Substitutions in a minibinder against an NlpC/P60 domain-containing protein

The target is an NlpC/P60 domain-containing protein from Gammaproteobacteria.

Target sequence: MKREIIQGSCWDYANAVYNRAGYPNRNGQRITIFKGKKSGPYAAIALIEPGDFLYYINHSYYDVEHSAIFIEWIDIQRSTALMLSYGGEHRKAPARYRPYDLSSVYRIIRAN

Starting binder sequence: SEEEFDQLEDAAEGMYSLLKEFKNDPRLSRLFRRFERLYDRFNAAFDKLEEDPSNEELKRRVREENKRVEEEFKRIVARAGVSVDELRRRARQ

This is the structural model for those sequences.
Amino acid sequence: MKREIIQGSCWDYANAVYNRAGYPNRNGQRITIFKGKKSGPYAAIALIEPGDFLYYINHSYYDVEHSAIFIEWIDIQRSTALMLSYGGEHRKAPARYRPYDLSSVYRIIRAN
Amino acid sequence: SEEEFDQLEDAAEGMYSLLKEFKNDPRLSRLFRRFERLYDRFNAAFDKLEEDPSNEELKRRVREENKRVEEEFKRIVARAGVSVDELRRRARQ
């Protein structure tokens, strides 16, 4: 899956990863750990675990929302994490691992 | 630094996300298609730099391509007659 370019957004990619791993959004196979709004409140970073499907605000530029899979902390004091991230079909590249600021995560979904 | 180039990628992605509502706007679609070509060029350069991170020529190319993306973004925003803040509010809705 990682080398594929799929139709759809960053969210569609994370959704597809969960589906292919056996965690479709049905029958309790995904649980919501945290649900807020884009404006907040945001999740405490201690709630996040490897493999979580996150919705967050990317503060690097224009505060645009993003969805990706949490891999591990790079620098938890700065809320910097390594994410498996797909830029959407318009990015024309497969998903890759890169750092993101997770200070404004507004939804956490976990495989059950 | 790697932080600089991640920020440039984020900037380009953010600009694309804010402008995509204009993709089918008859007033702006030609300009949006030009923006998409510049965005594609930036991403191609960025992807090459990611594979060869110490390459100073690729660093220079990525910075130049990002600047061109930003210039076209500003032209479209000006032509649309909306502020960047308004586009951010729409994108967050």

All structures and all effects of substitutions described here are computed predictions, not measurements.

1. After F to Q at position 73, how well does the binder bind? Less well than before, by prediction, so the starting sequence remains the working design. Binder F73, in helix 3, rests against target Y62, whereas the mutant cannot be placed on the target with confidence. A polar amide is probably a poor replacement for a nonpolar ring beside this tyrosine.

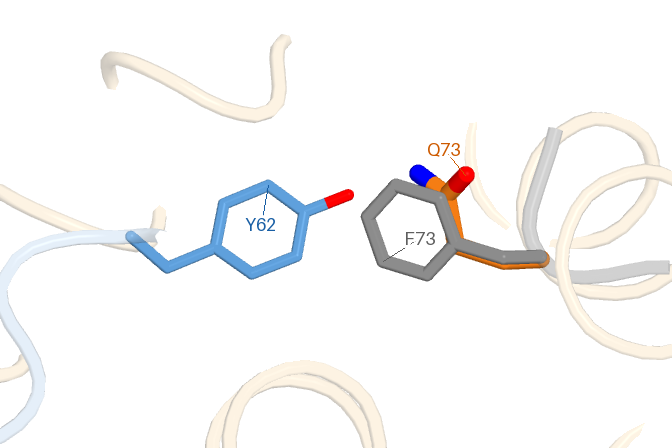
F to Q at position 73 is shown near target Y62, with the old side chain gray, the new one orange and the target residue blue. Throughout, dashed lines are the polar contacts of just the one model drawn; the discussion ignores those that don't recur across predictions.

2. What is the verdict on Y to L at position 39 with A to R at position 44? Neutral in the prediction, and neither is kept. In binder helix 2, leucine lies against target H90 as the tyrosine does, and position 44 has no consistent contact either way. Elsewhere, gains and losses may offset each other: binder E13 reaches target G88 and E89, for instance, while binder D40 loses its salt bridge to target K92.

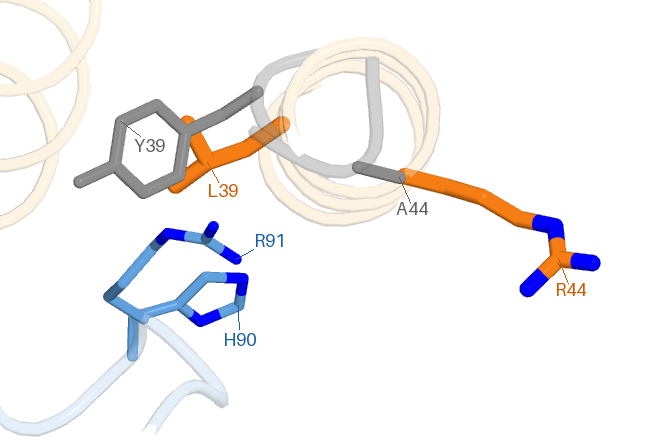
Y to L at position 39 and A to R at position 44 are shown with target H90 and R91.

3. Is D to Y at position 10 with N to D at position 43 an upgrade? No, it is a predicted downgrade and is dropped. Binder D10, in helix 1, hydrogen-bonds to target N58 and S60 and pairs with the charge of target R98. Binder N43, in helix 2, hydrogen-bonds to target R91. The mutant has no reliable placement. A bulky, uncharged tyrosine plausibly disrupts the aspartate's polar network, but either substitution could be responsible.

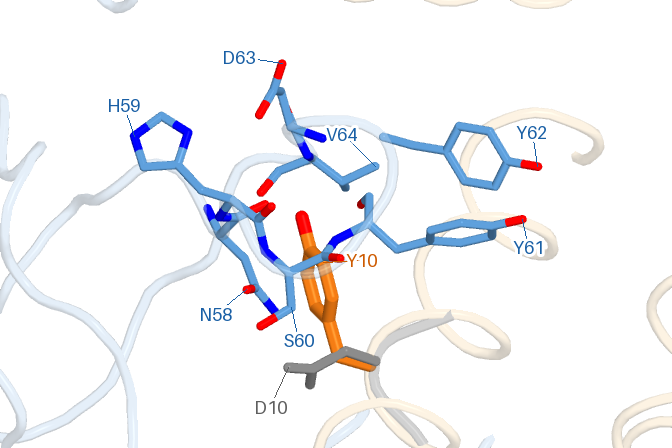
D to Y at position 10 is overlaid on the working design's pose, with target residues including N58, S60 and Y61.

4. Is E to R at position 9 with A to N at position 11 deleterious to binding? Yes, it is predicted to be, and the working design stands. In binder helix 1, E9 forms salt bridges with target R91, R96 and R98, and A11 sits against target Y61. How the mutant docks is uncertain. Repulsion from a positive charge placed among arginines is a likely cause, though the larger, polar residue at position 11 may contribute.

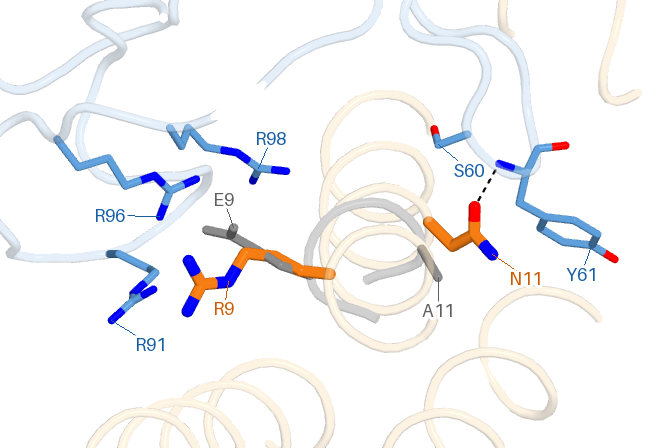
E to R at position 9 and A to N at position 11 are shown with target S60, Y61, R91, R96 and R98.

5. Would I regret ordering N to D at position 43 with R to K at position 88? Probably; predicted binding gets worse, and the pair is set aside. Binder N43 hydrogen-bonds to target R91, and binder R88, in helix 4, leans on target Y62. The mutant yields no dependable complex. The contacts do not explain why, since aspartate might be expected to suit an arginine and lysine preserves the positive charge.

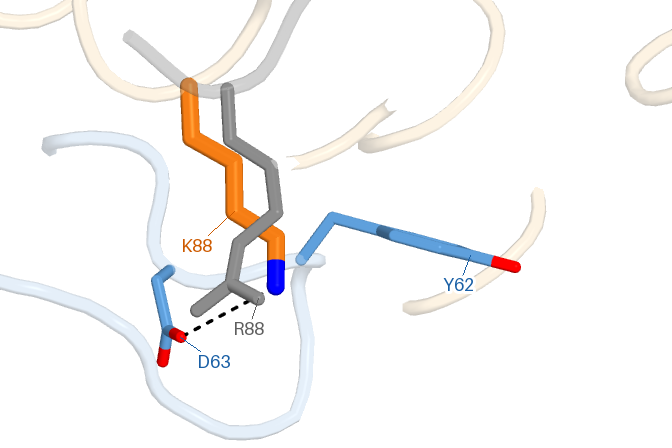
R to K at position 88 is shown with target Y62 and D63.

6. How well does the binder bind after E to L at position 50? Far better than before, according to the prediction, and this mutant becomes the working design. Binder E50, in helix 2, lies against target R96 and forms a salt bridge with it. Leucine keeps the packing without the charge pair, and binder N43 loses its hydrogen bond to target R91. Arginine has a nonpolar stem and a flat face, and covering these may be worth more here than a salt bridge.

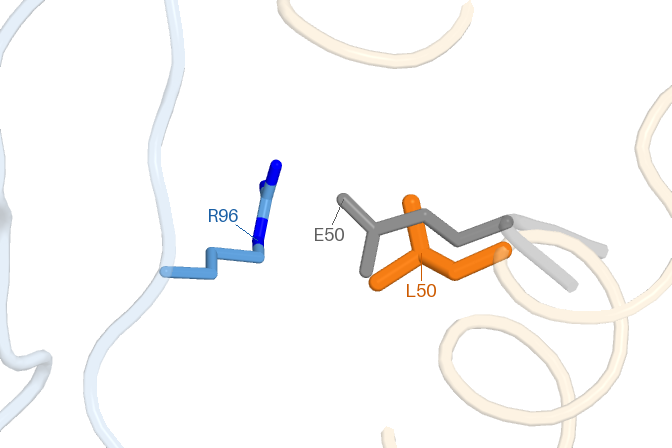
E to L at position 50 is shown with target R96.

7. What is the verdict on G to K at position 14 with V to L at position 84? Detrimental, as modelled, so neither carries forward. Binder G14, in helix 1, only grazes target Y62 and V64, while lysine presses against target N58 and V64. In helix 4, leucine keeps the valine's contact with target Y62, and elsewhere binder D40 stops packing against target K92. Crowding or partial burial of the lysine's charge could be the cost, but the two substitutions cannot be separated.

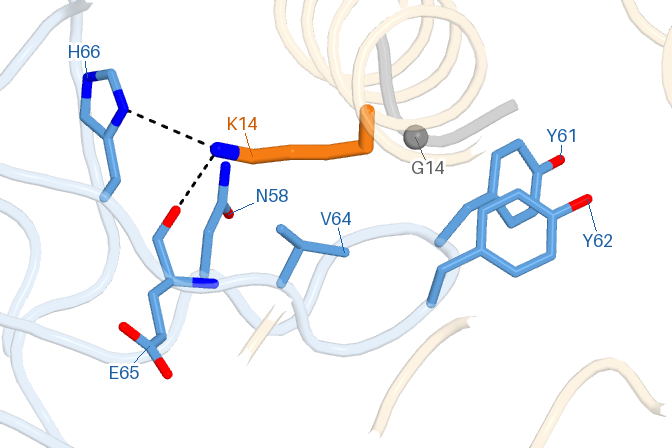
G to K at position 14 is shown with target residues including N58, Y62 and V64.

8. Is D to M at position 6 with S to M at position 17 an upgrade? No, the prediction is more of a sidegrade, and the working design is unchanged. In binder helix 1, D6 currently touches target P99, whereas methionine just brushes target R96. Position 17 meets target V64 with either side chain. Binder E13 gains a salt bridge to target R98 while binder R88 loses its bridge to target D63, among other shifts that may roughly cancel.

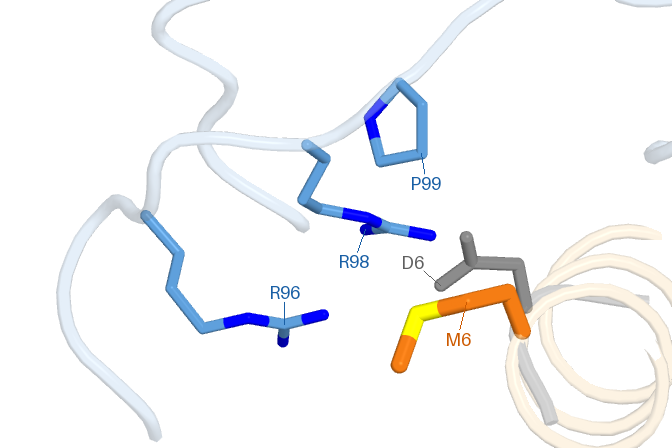
D to M at position 6 is shown with target R96, R98 and P99.

9. Is D to N at position 47 deleterious to binding? No, it is predicted to be neutral, and the working design keeps its aspartate. Binder D47, in helix 2, makes a salt bridge with target R91, and asparagine makes a hydrogen bond to the same residue. This suggests that a similarly sized polar group is enough here, without a full negative charge.

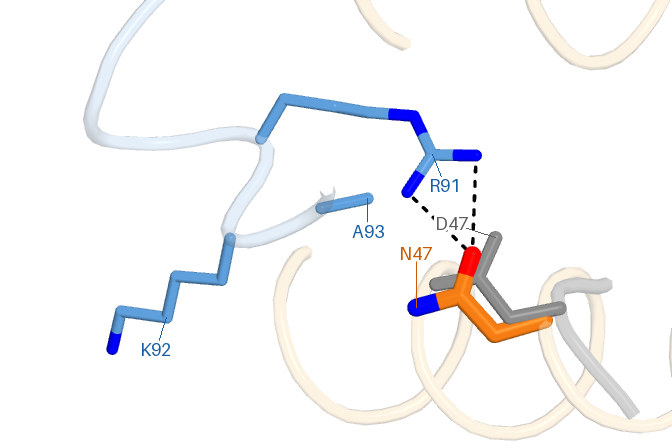
D to N at position 47 is shown with target R91, K92 and A93.

10. Would I regret ordering A to P at position 11 with L to M at position 50? Probably; computed binding gets far worse, and both are discarded. Binder A11 touches target Y61 and binder L50 covers target R96, but the mutant finds no convincing position on the target. Proline lacks the backbone hydrogen a helix needs and may distort helix 1. The loss of leucine could also matter.

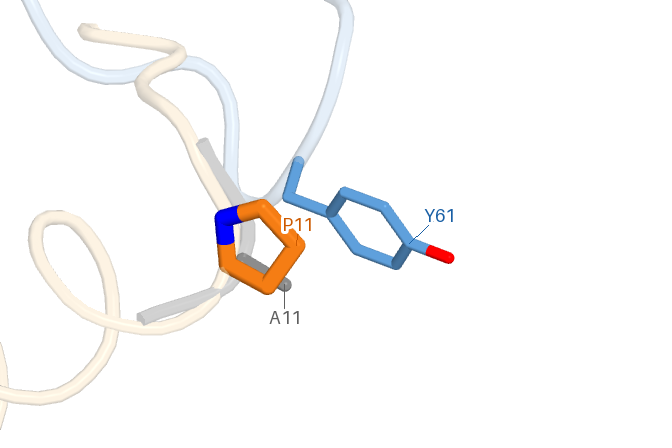
A to P at position 11 is overlaid on the working design's pose, with target Y61.

11. After M to F at position 15, how well does the binder bind? It is expected to bind far less well, so methionine stays. Binder M15, in helix 1, fits against target Y62, and with phenylalanine the bound arrangement becomes uncertain. Both residues are hydrophobic, so shape is the likely issue: a flexible chain can adapt to a space that a broad, rigid ring cannot.

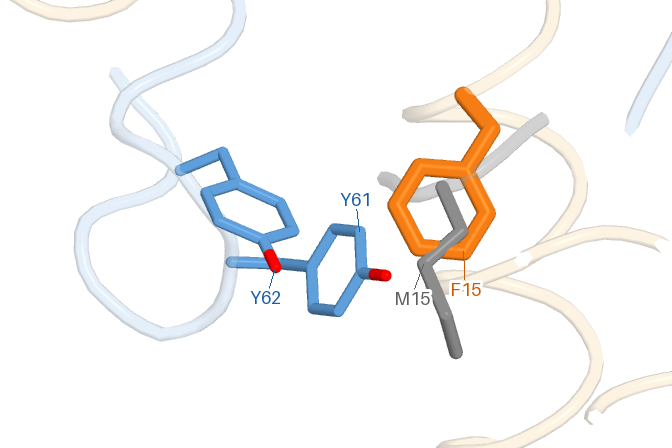
M to F at position 15 is shown with target Y61 and Y62.

12. What is the verdict on Y to M at position 16 with D to F at position 47? Strongly detrimental in the prediction, and neither is kept. Binder Y16, in helix 1, lies against target H90, and binder D47 pairs with target R91. No trustworthy complex emerges for the mutant. It removes both an aromatic partner for the histidine and a polar partner for the arginine, and either loss might account for the result.

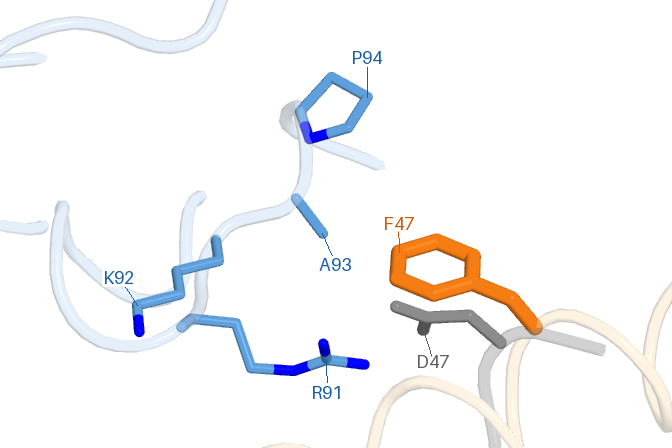
D to F at position 47 is overlaid on the working design's pose, with target R91, K92, A93 and P94.

13. Is E to D at position 86 an upgrade? No, it is a computed sidegrade and is not adopted. This position in binder helix 4 makes no lasting contact with the target as either residue. Shortening such a side chain while preserving its charge would be expected to matter little.

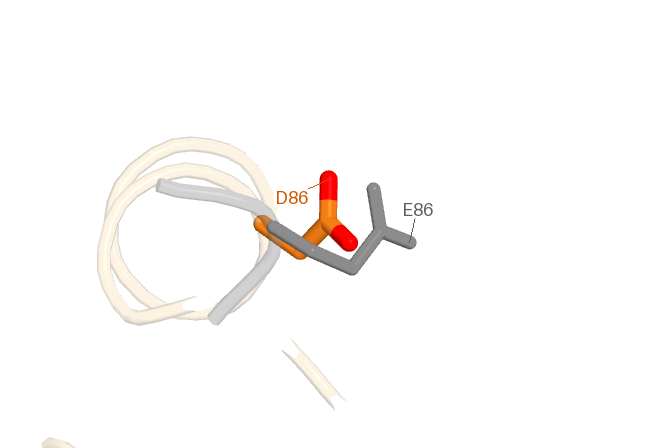
E to D at position 86 is shown, with no target residue near enough to draw.

14. Is D to N at position 6 with E to R at position 13 deleterious to binding? No, it is predicted to be advantageous, and both helix 1 substitutions enter the working design. Binder position 6 trades contact with target P99 for a hydrogen bond to target R96 and packing against target R98. Binder E13 skims target G87, and arginine only lightly meets target H66 and G87. Elsewhere, binder K20 pairs with target E89, binder E36 reaches target H90, and binder D40 switches from target K92 to H90. The new polar contacts may explain the gain, but neither substitution can be credited alone.

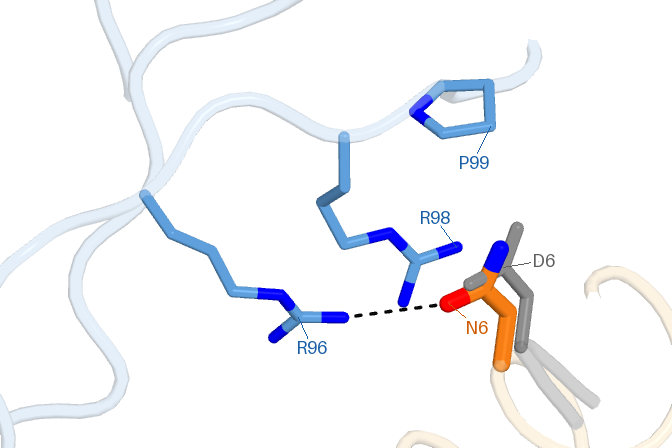
D to N at position 6 is shown with target R96, R98 and P99.

15. Would I regret ordering L to F at position 50 with F to S at position 73? Probably; modelled binding gets worse, so the working design stands. Phenylalanine at binder position 50 still lies against target R96, while serine gives up the now faint contact between binder F73 and target Y62. New hydrogen bonds from binder R13 to the backbone of target Y86 and G87 evidently do not compensate. The ring may fit less well than leucine, or serine may loosen the binder's own packing.

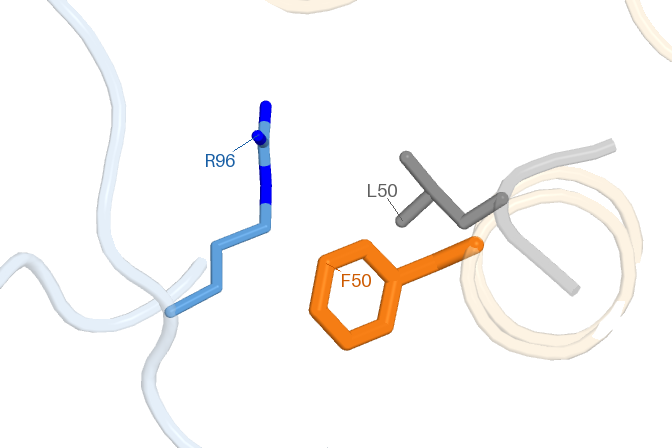
L to F at position 50 is shown with target R96.

16. After D to N at position 47 with R to K at position 88, how well does the binder bind? Better than before, by prediction, and both join the working design. Binder N47 again replaces a salt bridge to target R91 with a hydrogen bond. Binder K88 keeps the arginine's contact with target Y62 and its salt bridge to target D63, and also nestles against that aspartate. Binder R13 gains a hydrogen bond to target H66, although contacts from binder K20, E36 and R92 are lost. The neutral result of mutant 9 points toward lysine as a contributor, but the surrounding sequence has since changed, so the gain belongs to the pair.

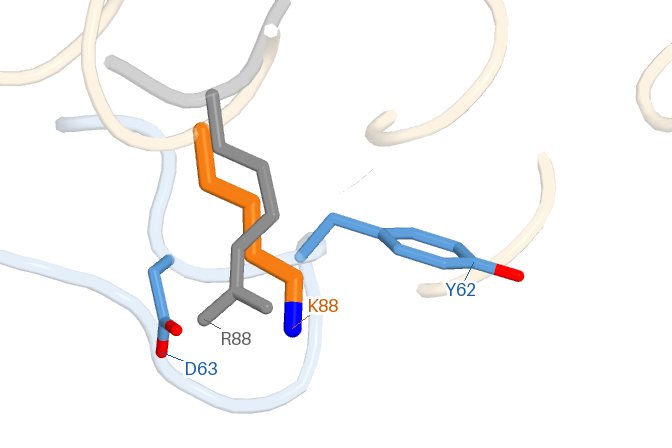
R to K at position 88 is shown beside target Y62 and D63.

17. What is the verdict on Y to E at position 16? Severely detrimental, as computed, so tyrosine is retained. Binder Y16 rests against target H90, and the glutamate mutant cannot be docked with any assurance. A smaller, charged side chain probably cannot replace the broad surface that the ring offers the histidine, a reading that also fits mutant 12.

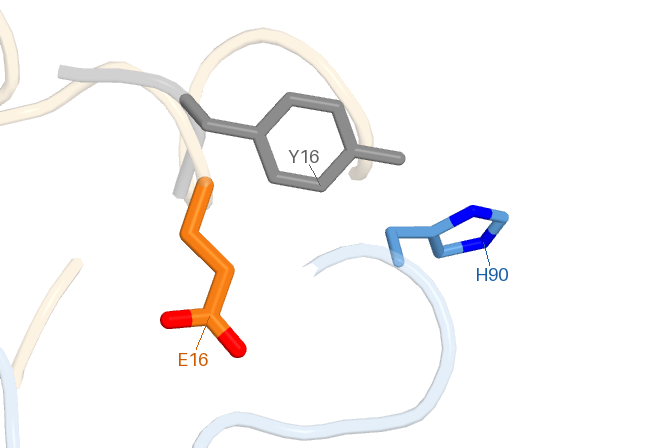
Y to E at position 16 is overlaid on the working design's pose, with target H90.

The best design overall is mutant 16, which is predicted to bind far better than the start and has a confidently modelled interface. It carries D to N at position 6, E to R at position 13, D to N at position 47, E to L at position 50 and R to K at position 88.

Final binder sequence: SEEEFNQLEDAARGMYSLLKEFKNDPRLSRLFRRFERLYDRFNAAFNKLLEDPSNEELKRRVREENKRVEEEFKRIVARAGVSVDELKRRARQ

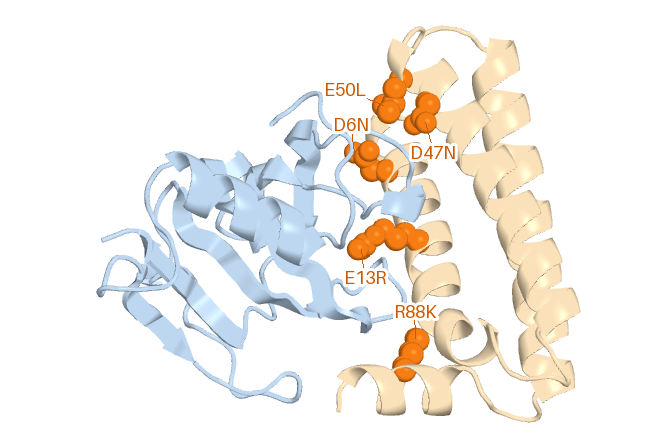
The whole final complex is shown with the target pale blue, the binder pale orange and the side chains that differ from the start as orange spheres.

The predictions favor a binder that meets target R91, R96 and R98 with a mix of charged, polar and nonpolar side chains. Acidic binder E9 and D10 supply salt bridges, the amides of N6 and N47 supply hydrogen bonds, and N43 and L50 supply packing. Leucine in place of glutamate at position 50 is the clearest single gain, so an acid is not always the preferred neighbor for an arginine.

Around target Y62 and V64, the predictions favor the nonpolar surface of binder M15, L18, F73 and V84, with K88 alongside to pair with target D63. They also favor aromatic binder Y16 against target H90. Binder R13 reaches target H66 and G87, and acidic binder D40 pairs with target K92, though neither is tested alone.

The clearest things to avoid in the binder are phenylalanine at position 15, glutamate at position 16 and glutamine at position 73. Paired substitutions give less certain warnings against a positive charge at position 9, proline within helix 1, aspartate at position 43 and bulky residues at positions 10, 14 and 47.